# Interface edits in a minibinder against a P-II family nitrogen regulator

The target was a P-II family nitrogen regulator from Methanobacteriales.

Target sequence: MKVHLRVFVEVENLGRVMNILADEGVTGFYIVEYKGVSPTEWRGFSIKEDPESAISLIHDYARDAVLVCSVVDEELVEPIVARFSRELGDEKYTIIEIPIRRIIVNSPPE

Starting binder sequence: SPMTEELKEAREIAKDISIRAAKKFAAEEPDNPGRLYIFPFPVEDLGQLFLFQITVDADGNVEVEVFIVN

Backbone model:
Amino acid sequence: MKVHLRVFVEVENLGRVMNILADEGVTGFYIVEYKGVSPTEWRGFSIKEDPESAISLIHDYARDAVLVCSVVDEELVEPIVARFSRELGDEKYTIIEIPIRRIIVNSPPE
Amino acid sequence: SPMTEELKEAREIAKDISIRAAKKFAAEEPDNPGRLYIFPFPVEDLGQLFLFQITVDADGNVEVEVFIVN
């Protein structure tokens, strides 16, 4: 079945991510630049802190990063994750796998 | 899906913080309307992570999407 794969990485690692996806047989993906905070940057933070303090911490930690999105065959996920672990194991990244209940693709003839 | 009152409250607080932070960045970057902001909130004492994805358009309209990660 198909899943929506979301990969969050630092900008300097975009090329390596694209190479991993292509090598593992991903046929299409799109790239979105975002500003945000990594979950690992929130070490020891509590949602119960003063909201102004939380906003200030977000402002201090937020950075430009890249979100790479693709719809992939579920069978590709574990090989892709293994490549990230092997090749980007010392880099910051987050991978979210979202199950797709149904996908409909229309491919009209040219 | 069922959510405890504590978790609902935590989500609303994190949502408000995320929106305010995104609006602050959008005000500082008026040439980048519709920019994506992504803010995680680990809720250690509740065993949850909220991931907020926020856009602020040129008119100041806010769109929010939340992912709950266990």

All structures and effects on binding described here were computed rather than measured.

## F25A/E29D

The mutant carrying F25A/E29D was predicted to bind less well than its parent, the starting design. Binder F25, in the helix, had rested against target K35, H59 and A62, whereas alanine only grazed H59. The shorter aspartate at loop position 29 lost the salt bridge to target K35. Either loss could have mattered, and the parent sequence was kept.

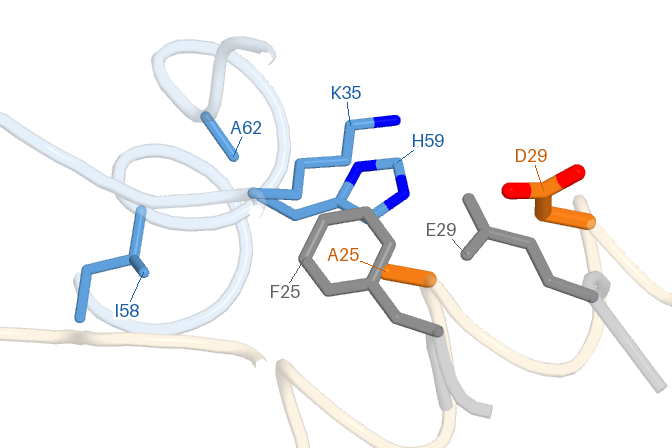
F25A/E29D beside target K35, I58, H59 and A62, with old side chains gray, new ones orange and target residues blue. Each close-up shows one of several predicted models, with close polar atoms joined by dashes; a bond that most other predictions lack is treated as absent in the text.

## A10G/L36N

What A10G/L36N did to predicted binding was weaken it. The contacts did not explain this: binder position 10 still brushed target I47, and N36 preserved the packing on target V32 and Y34 and the backbone hydrogen bond with K35. Glycine may have destabilized the helix, or asparagine may have suited that nonpolar surface poorly. Neither edit was retained.

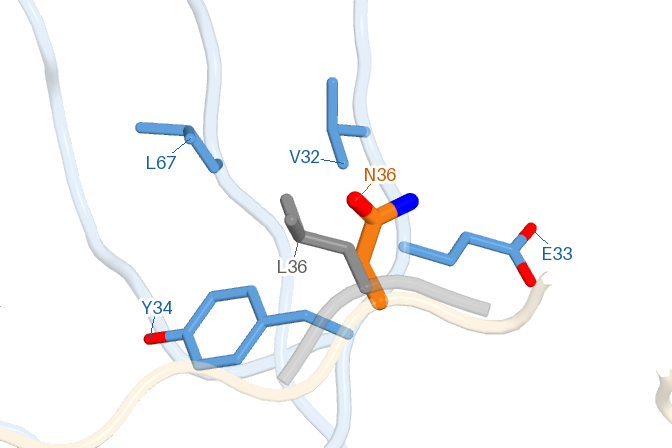
L36N beside target V32, E33, Y34 and L67.

## A14K/R20E/P42R

Introducing A14K/R20E/P42R decreased the predicted affinity, and the mutant was set aside. Reversing the charge at binder position 20 removed the salt bridge to target E52, a plausible cost, although contact with I55 survived. Binder K14 exchanged packing on target I47 for a hydrogen bond to the S46 backbone, while binder R42 lay against target W42 as proline had.

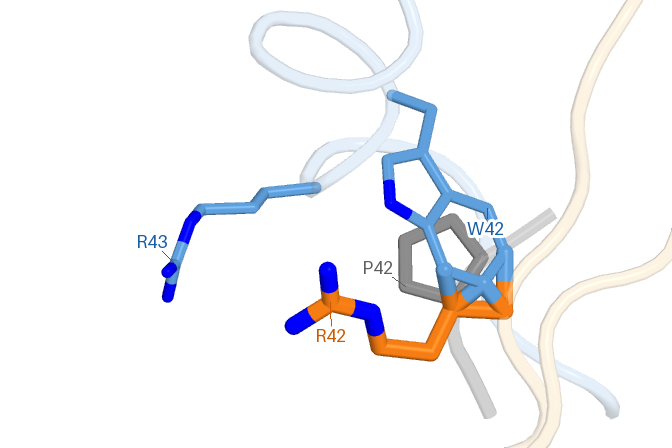
P42R beside target W42 and R43.

## I17F/E29G/R35Q

With I17F/E29G/R35Q, modelled recognition of the target deteriorated sharply, and the edits were dropped. The mutant could not be placed reliably, so only the old contacts offered clues. Binder I17 had fitted against target P51 and A54, where a ring may have been too bulky. The loop edits removed the charges that had paired with target K35 and D64.

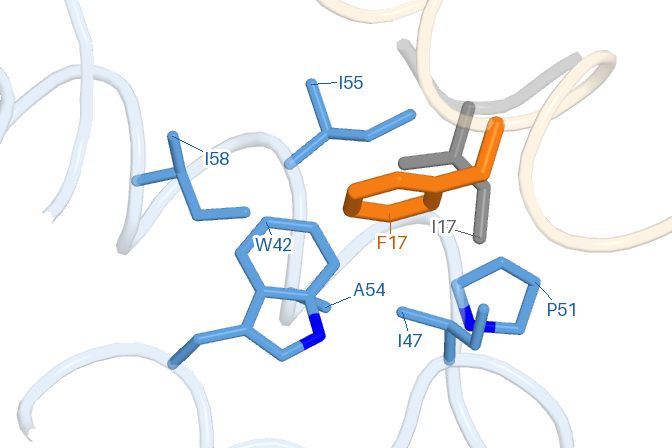
I17F among target W42, I47, P51, A54, I55 and I58.

## A14I/E28P

A14I/E28P appeared to hurt predicted binding severely and was discarded. Binder position 14 still met target I47, but P28 lost the hydrogen bond to target H59. The binder also shifted, separating its K24 from target H59 and its E29 from target K35. Proline lacks the amide hydrogen that a helix uses and may have distorted the helix end, though its effect was not isolated.

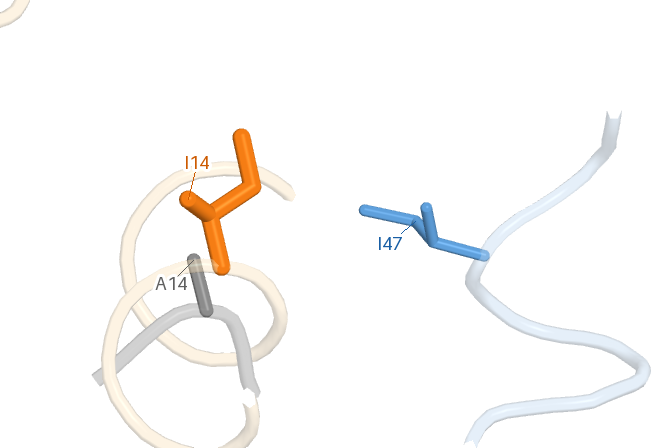
A14I beside target I47.

## F25L/P42A

Scoring F25L/P42A suggested essentially unchanged binding, so the parent sequence stood. Binder L25 still reached target K35 and H59, though not A62. Binder A42 left target W42 and only skimmed R43, G44 and F45. Leucine therefore seemed an adequate substitute for the aromatic ring, and the proline contact appeared dispensable.

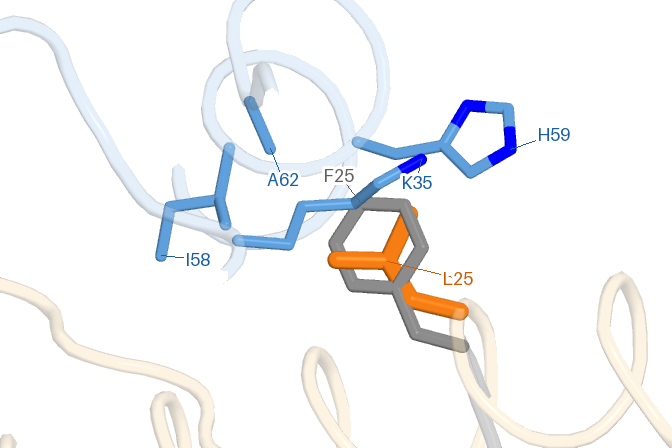
F25L beside target K35, I58, H59 and A62.

## R20Q/F39M/F67L

The binder carrying R20Q/F39M/F67L underperformed the parent sequence in predicted binding and was not kept. Neutral Q20 stayed against target I55 but lost the salt bridge to E52. In the binder's first strand, M39 held target I58 but not G36, and in its third, L67 met target I96 instead of R6 and I98. The lost charge pair and the lost rings were all possible causes.

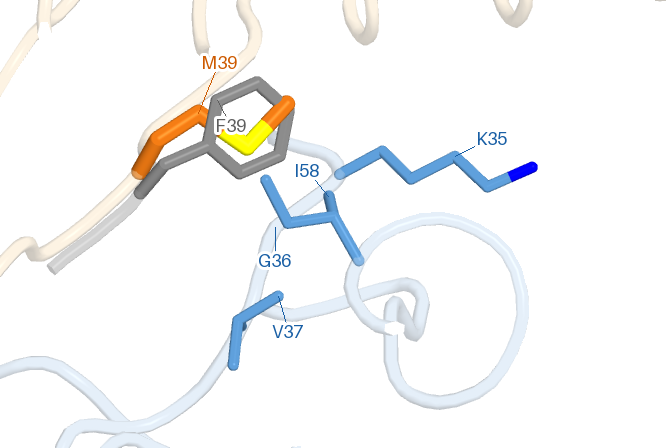
F39M beside target K35, G36, V37 and I58.

## I17Y/F25S/F39K

The effect of I17Y/F25S/F39K was to weaken predicted binding greatly, leaving no dependable model of the complex. In the parent sequence, which was retained, binder I17 covered target P51 and A54, F25 covered target K35, H59 and A62, and F39 covered target G36 and I58. Making all three more polar probably disrupted the binder's hydrophobic face.

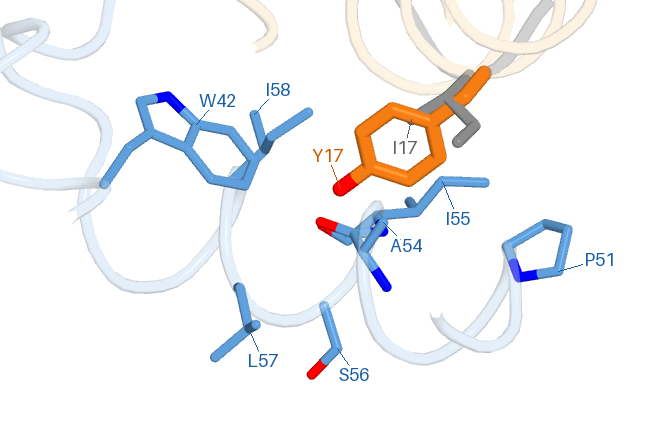
I17Y laid onto the parent's pose, near target W42, P51, A54, I55 and I58.

## E29R/F41M

Introducing E29R/F41M lowered the computed affinity, and both edits were abandoned. Binder M41 kept target W42 and I58 and added F45, which the binder helix also reached, although binder P40 lost its packing on W42. Arginine at position 29 gave up the salt bridge to target K35 and brought a like charge instead, which may have outweighed the added packing.

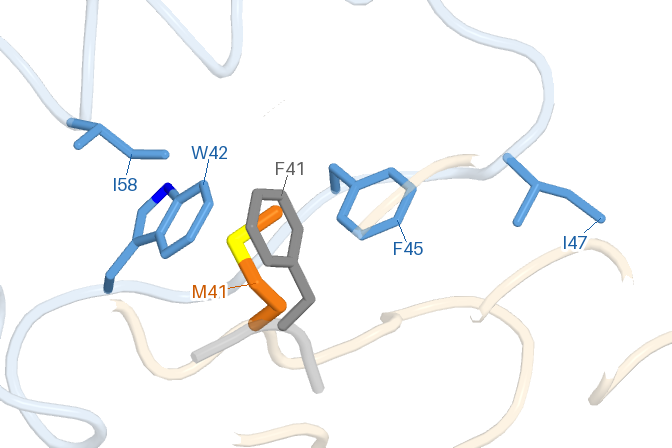
F41M among target W42, F45, I47 and I58.

## K15E/K24I

Once K15E/K24I was made, predicted recognition improved, and this mutant became the parent sequence. The contacts explained little. Binder position 15 had no lasting contact before or after, and I24 only brushed target I55 and H59, whereas lysine had lain against H59. Elsewhere, binder V69 gained target I96. Reduced positive charge or a more stable helix might have contributed.

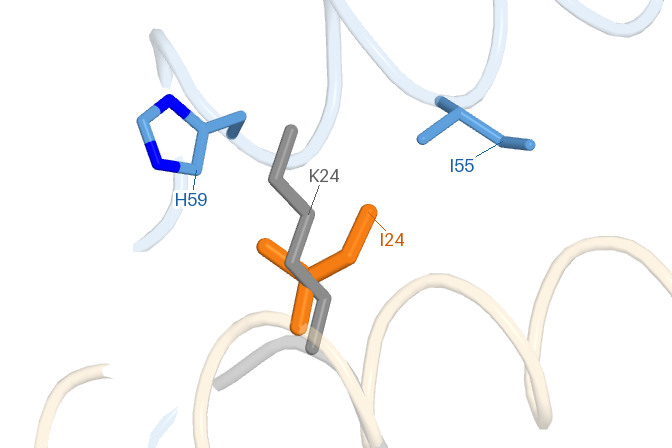
K24I beside target I55 and H59.

## E6Q/L36I

E6Q/L36I seemed to hurt binding in the prediction and was not carried forward. No change in contacts accounted for this. Binder position 6 remained free of the target, and I36 kept target V32, Y34 and the backbone bond with K35. Both replacements of L36 thus occurred in poorer mutants, hinting at a preference for leucine, although neither was tested alone.

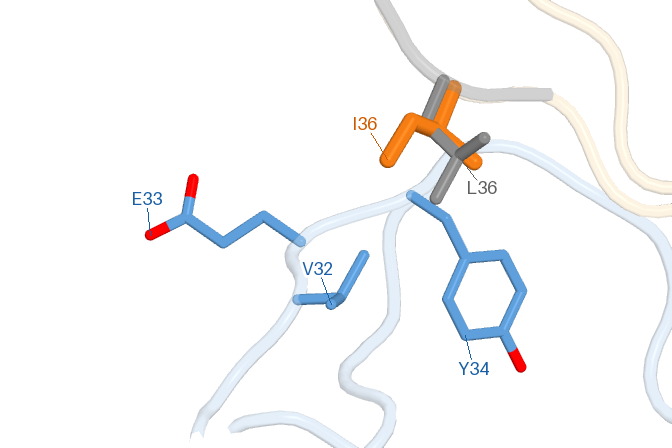
L36I beside target V32, E33 and Y34.

## D31E/P40M/L51T

Scoring D31E/P40M/L51T suggested better binding, and all three edits entered the parent sequence. Binder M40 formed a new backbone hydrogen bond with target V37, kept the bond to W42, and laid its side chain against F8, P39 and T94. Proline cannot donate a backbone hydrogen bond, so its removal plausibly extended the strand pairing between the proteins.

The accompanying edits offered no obvious gain but could not be excluded. Binder position 31 stayed out of steady contact, and T51 gave up leucine's packing on target F8 for a faint touch on I96.

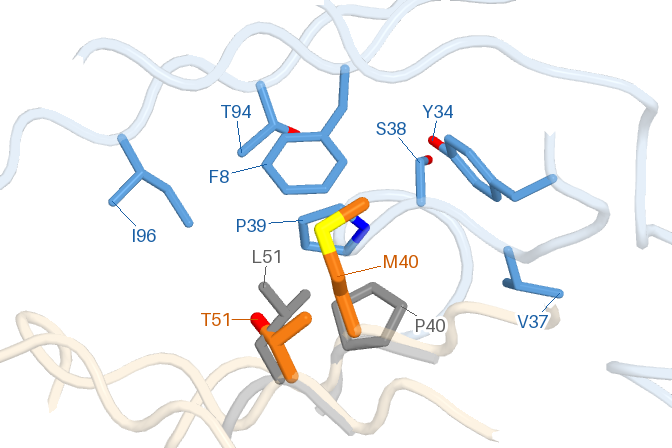
P40M/L51T among target F8, Y34, V37, S38, P39, T94 and I96.

## E6I/R20H/R35L

The mutant carrying E6I/R20H/R35L fell far below the parent sequence in predicted binding and was rejected. No trustworthy bound arrangement emerged. Binder E6 had only grazed target K48, but binder R20 and R35 had formed salt bridges with target E52 and D64, respectively. Removing both arginines may have released the helix and the following loop together.

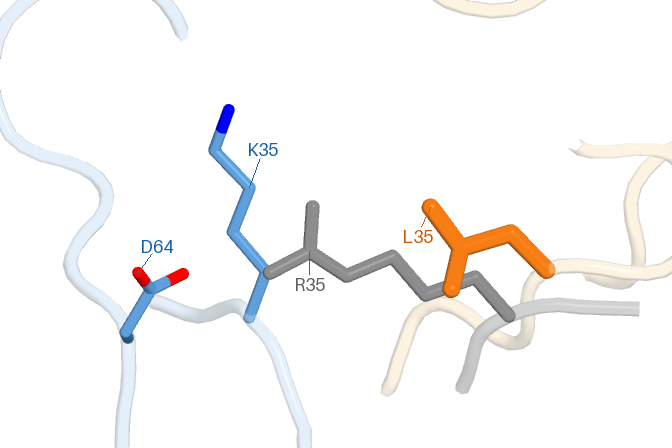
R35L laid onto the parent's pose, beside target K35 and D64.

## I17K/F67Y

What I17K/F67Y did to modelled binding was weaken it drastically, so the parent sequence remained. Binder I17 had nestled among target I47, P51, A54 and I55. Lysine kept only A54 as a packing partner and hydrogen bonded to the backbone of target I47 and E49, which probably did not repay placing a charge in a nonpolar site. Binder Y67 lost a marginal contact with target R6.

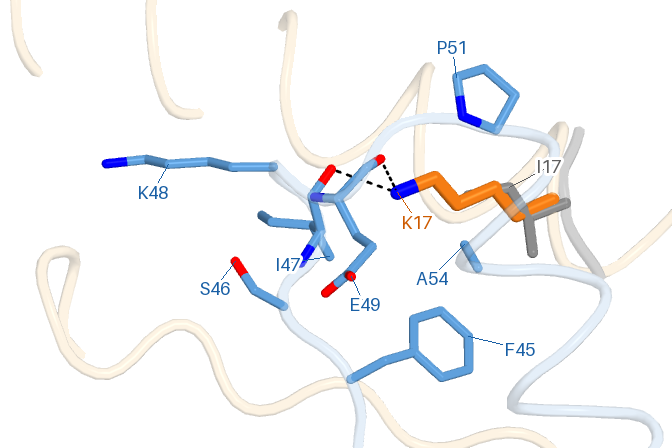
I17K among target F45, I47, E49, P51 and A54.

## R20A/I24V/F25W

Introducing R20A/I24V/F25W greatly decreased the expected affinity, and the edits were dropped. Binder A20 lost both the salt bridge to target E52 and the packing on I55, and V24 lost isoleucine's slight contacts. Binder W25 kept the partners of phenylalanine, target K35, I58, H59 and A62. The missing arginine was the most visible loss, though crowding by tryptophan remained possible.

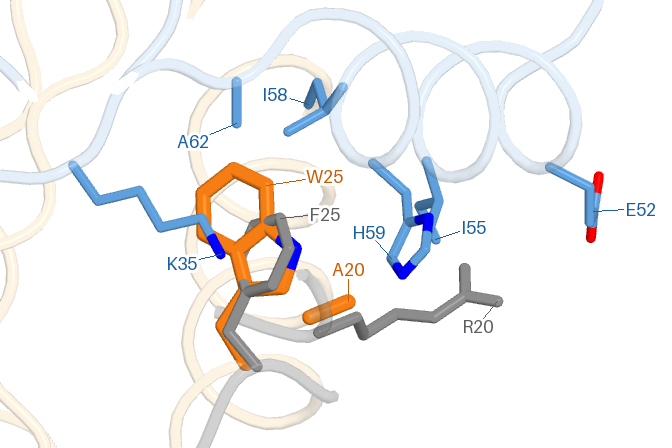
F25W and R20A beside target K35, E52, I55, I58, H59 and A62.

## F25D/L36P/F41L

With F25D/L36P/F41L, predicted recognition deteriorated badly, and the mutant, which had no convincing placement, was discarded. Aspartate put a charge where binder F25 had covered target I58 and its neighbors. Proline may have disturbed the backbone pairing of binder position 36 with target K35, and L41 removed a ring that had rested on target W42 and I47.

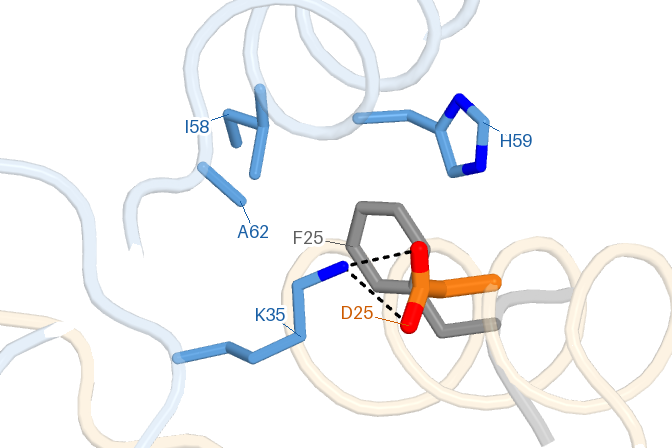
F25D beside target K35, I58, H59 and A62.

## F25L/M40Q

F25L/M40Q appeared roughly neutral for predicted binding and was not adopted. Binder L25 was again tolerated, although it now lay against target H59 alone. Binder Q40 lost target T94 but kept F8, P39 and the backbone bonds to V37 and W42. This supported the inference that backbone bonding at position 40 mattered more than methionine itself.

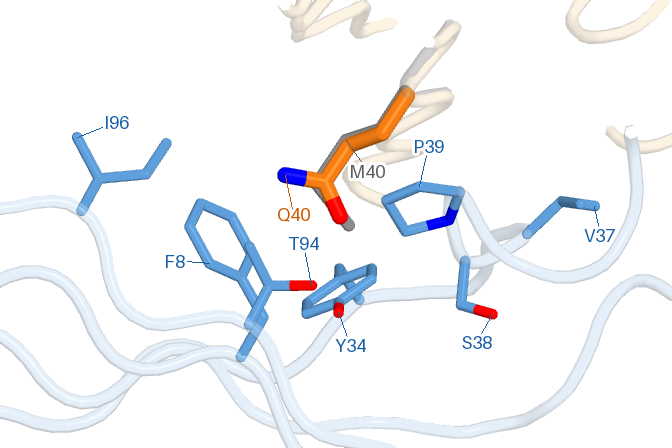
M40Q among target F8, V37, S38, P39 and T94.

## E6N/E29M/F39L

Scoring E6N/E29M/F39L suggested much poorer binding, and the parent sequence was kept. Binder L39 retained target G36, V37 and I58, and N6 gained a hydrogen bond to target K48. However, binder M29 could not form the salt bridge with target K35, and packing on target P39 and I96 was lost elsewhere. Every mutant lacking E29 had fared worse, although each also carried other edits.

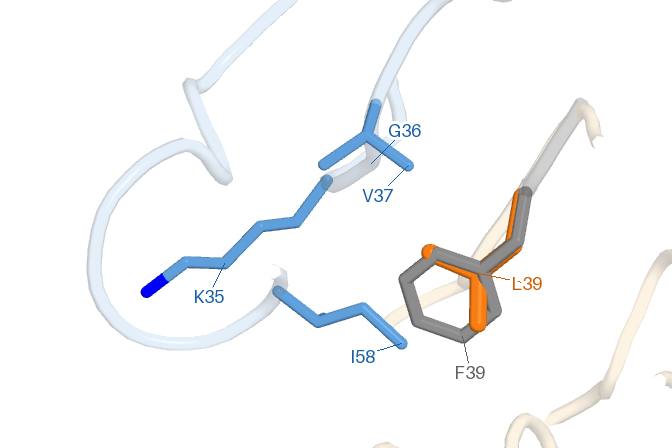
F39L beside target K35, G36, V37 and I58.

## A14L/D45E

The binder carrying A14L/D45E outperformed the parent sequence in predicted binding and replaced it. Binder A14 had scarcely reached target I47, whereas leucine settled against it. Binder E45 also brushed I47, where aspartate had made no stable contact, and binder M40 and F41 gained target S38 and I58, respectively. Fuller cover of I47 was a plausible cause. Isoleucine at position 14 had also reached I47, but the accompanying E28P may have masked any benefit.

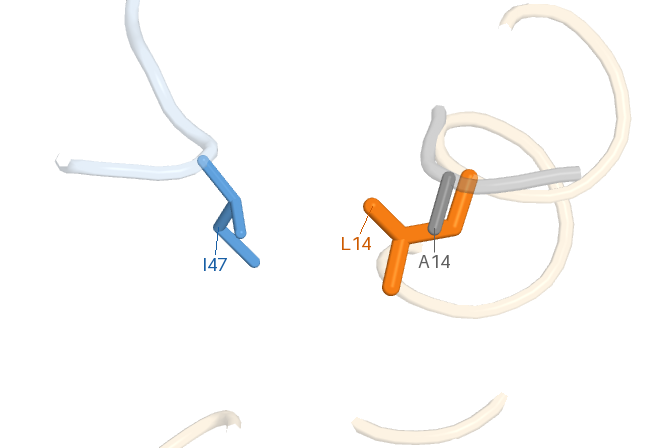
A14L beside target I47.

## The final design

The best design combined K15E/K24I, D31E/P40M/L51T and A14L/D45E. It was predicted to bind far better than the starting design, with a confidently modelled interface.

Final binder sequence: SPMTEELKEAREILEDISIRAAKIFAAEEPENPGRLYIFMFPVEELGQLFTFQITVDADGNVEVEVFIVN

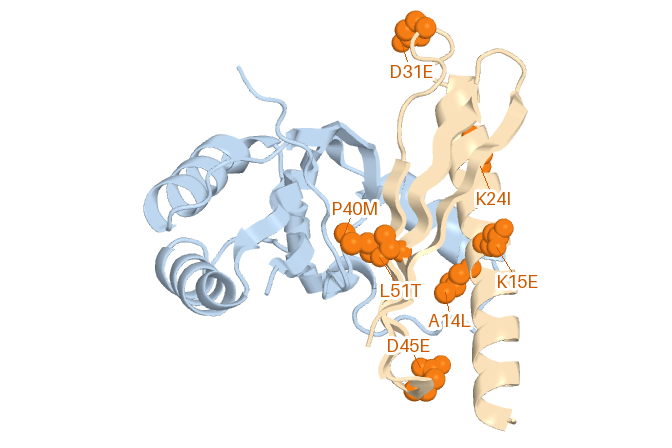
The final complex, with the target pale blue, the binder pale orange and side chains that differ from the start as orange spheres.

## What the predictions favored

The predictions favored a binder whose residues 36 to 40 paired backbone to backbone with target K35 and V37. Position 40 did best with a residue able to donate a backbone hydrogen bond, methionine and glutamine serving about equally. Hydrophobic binder residues L36, I38, F39 and F41 covered the adjoining target surface, including F8, Y34, W42 and I58.

Along the binder helix, the preferred side chains were leucine at 14 against target I47, isoleucine at 17 against target P51 and A54, and phenylalanine or leucine at 25 against target H59. Polar contacts bordered this packing: binder R20 with target E52, binder E28 with target H59, binder E29 with target K35, and binder R35 with target D64.

The predictions disfavored removing those salt bridges, placing aromatic or charged residues at binder position 17, placing small or polar ones at 25, and introducing proline at 28 or 36. Because every mutant combined edits, these preferences for individual positions remained inferences.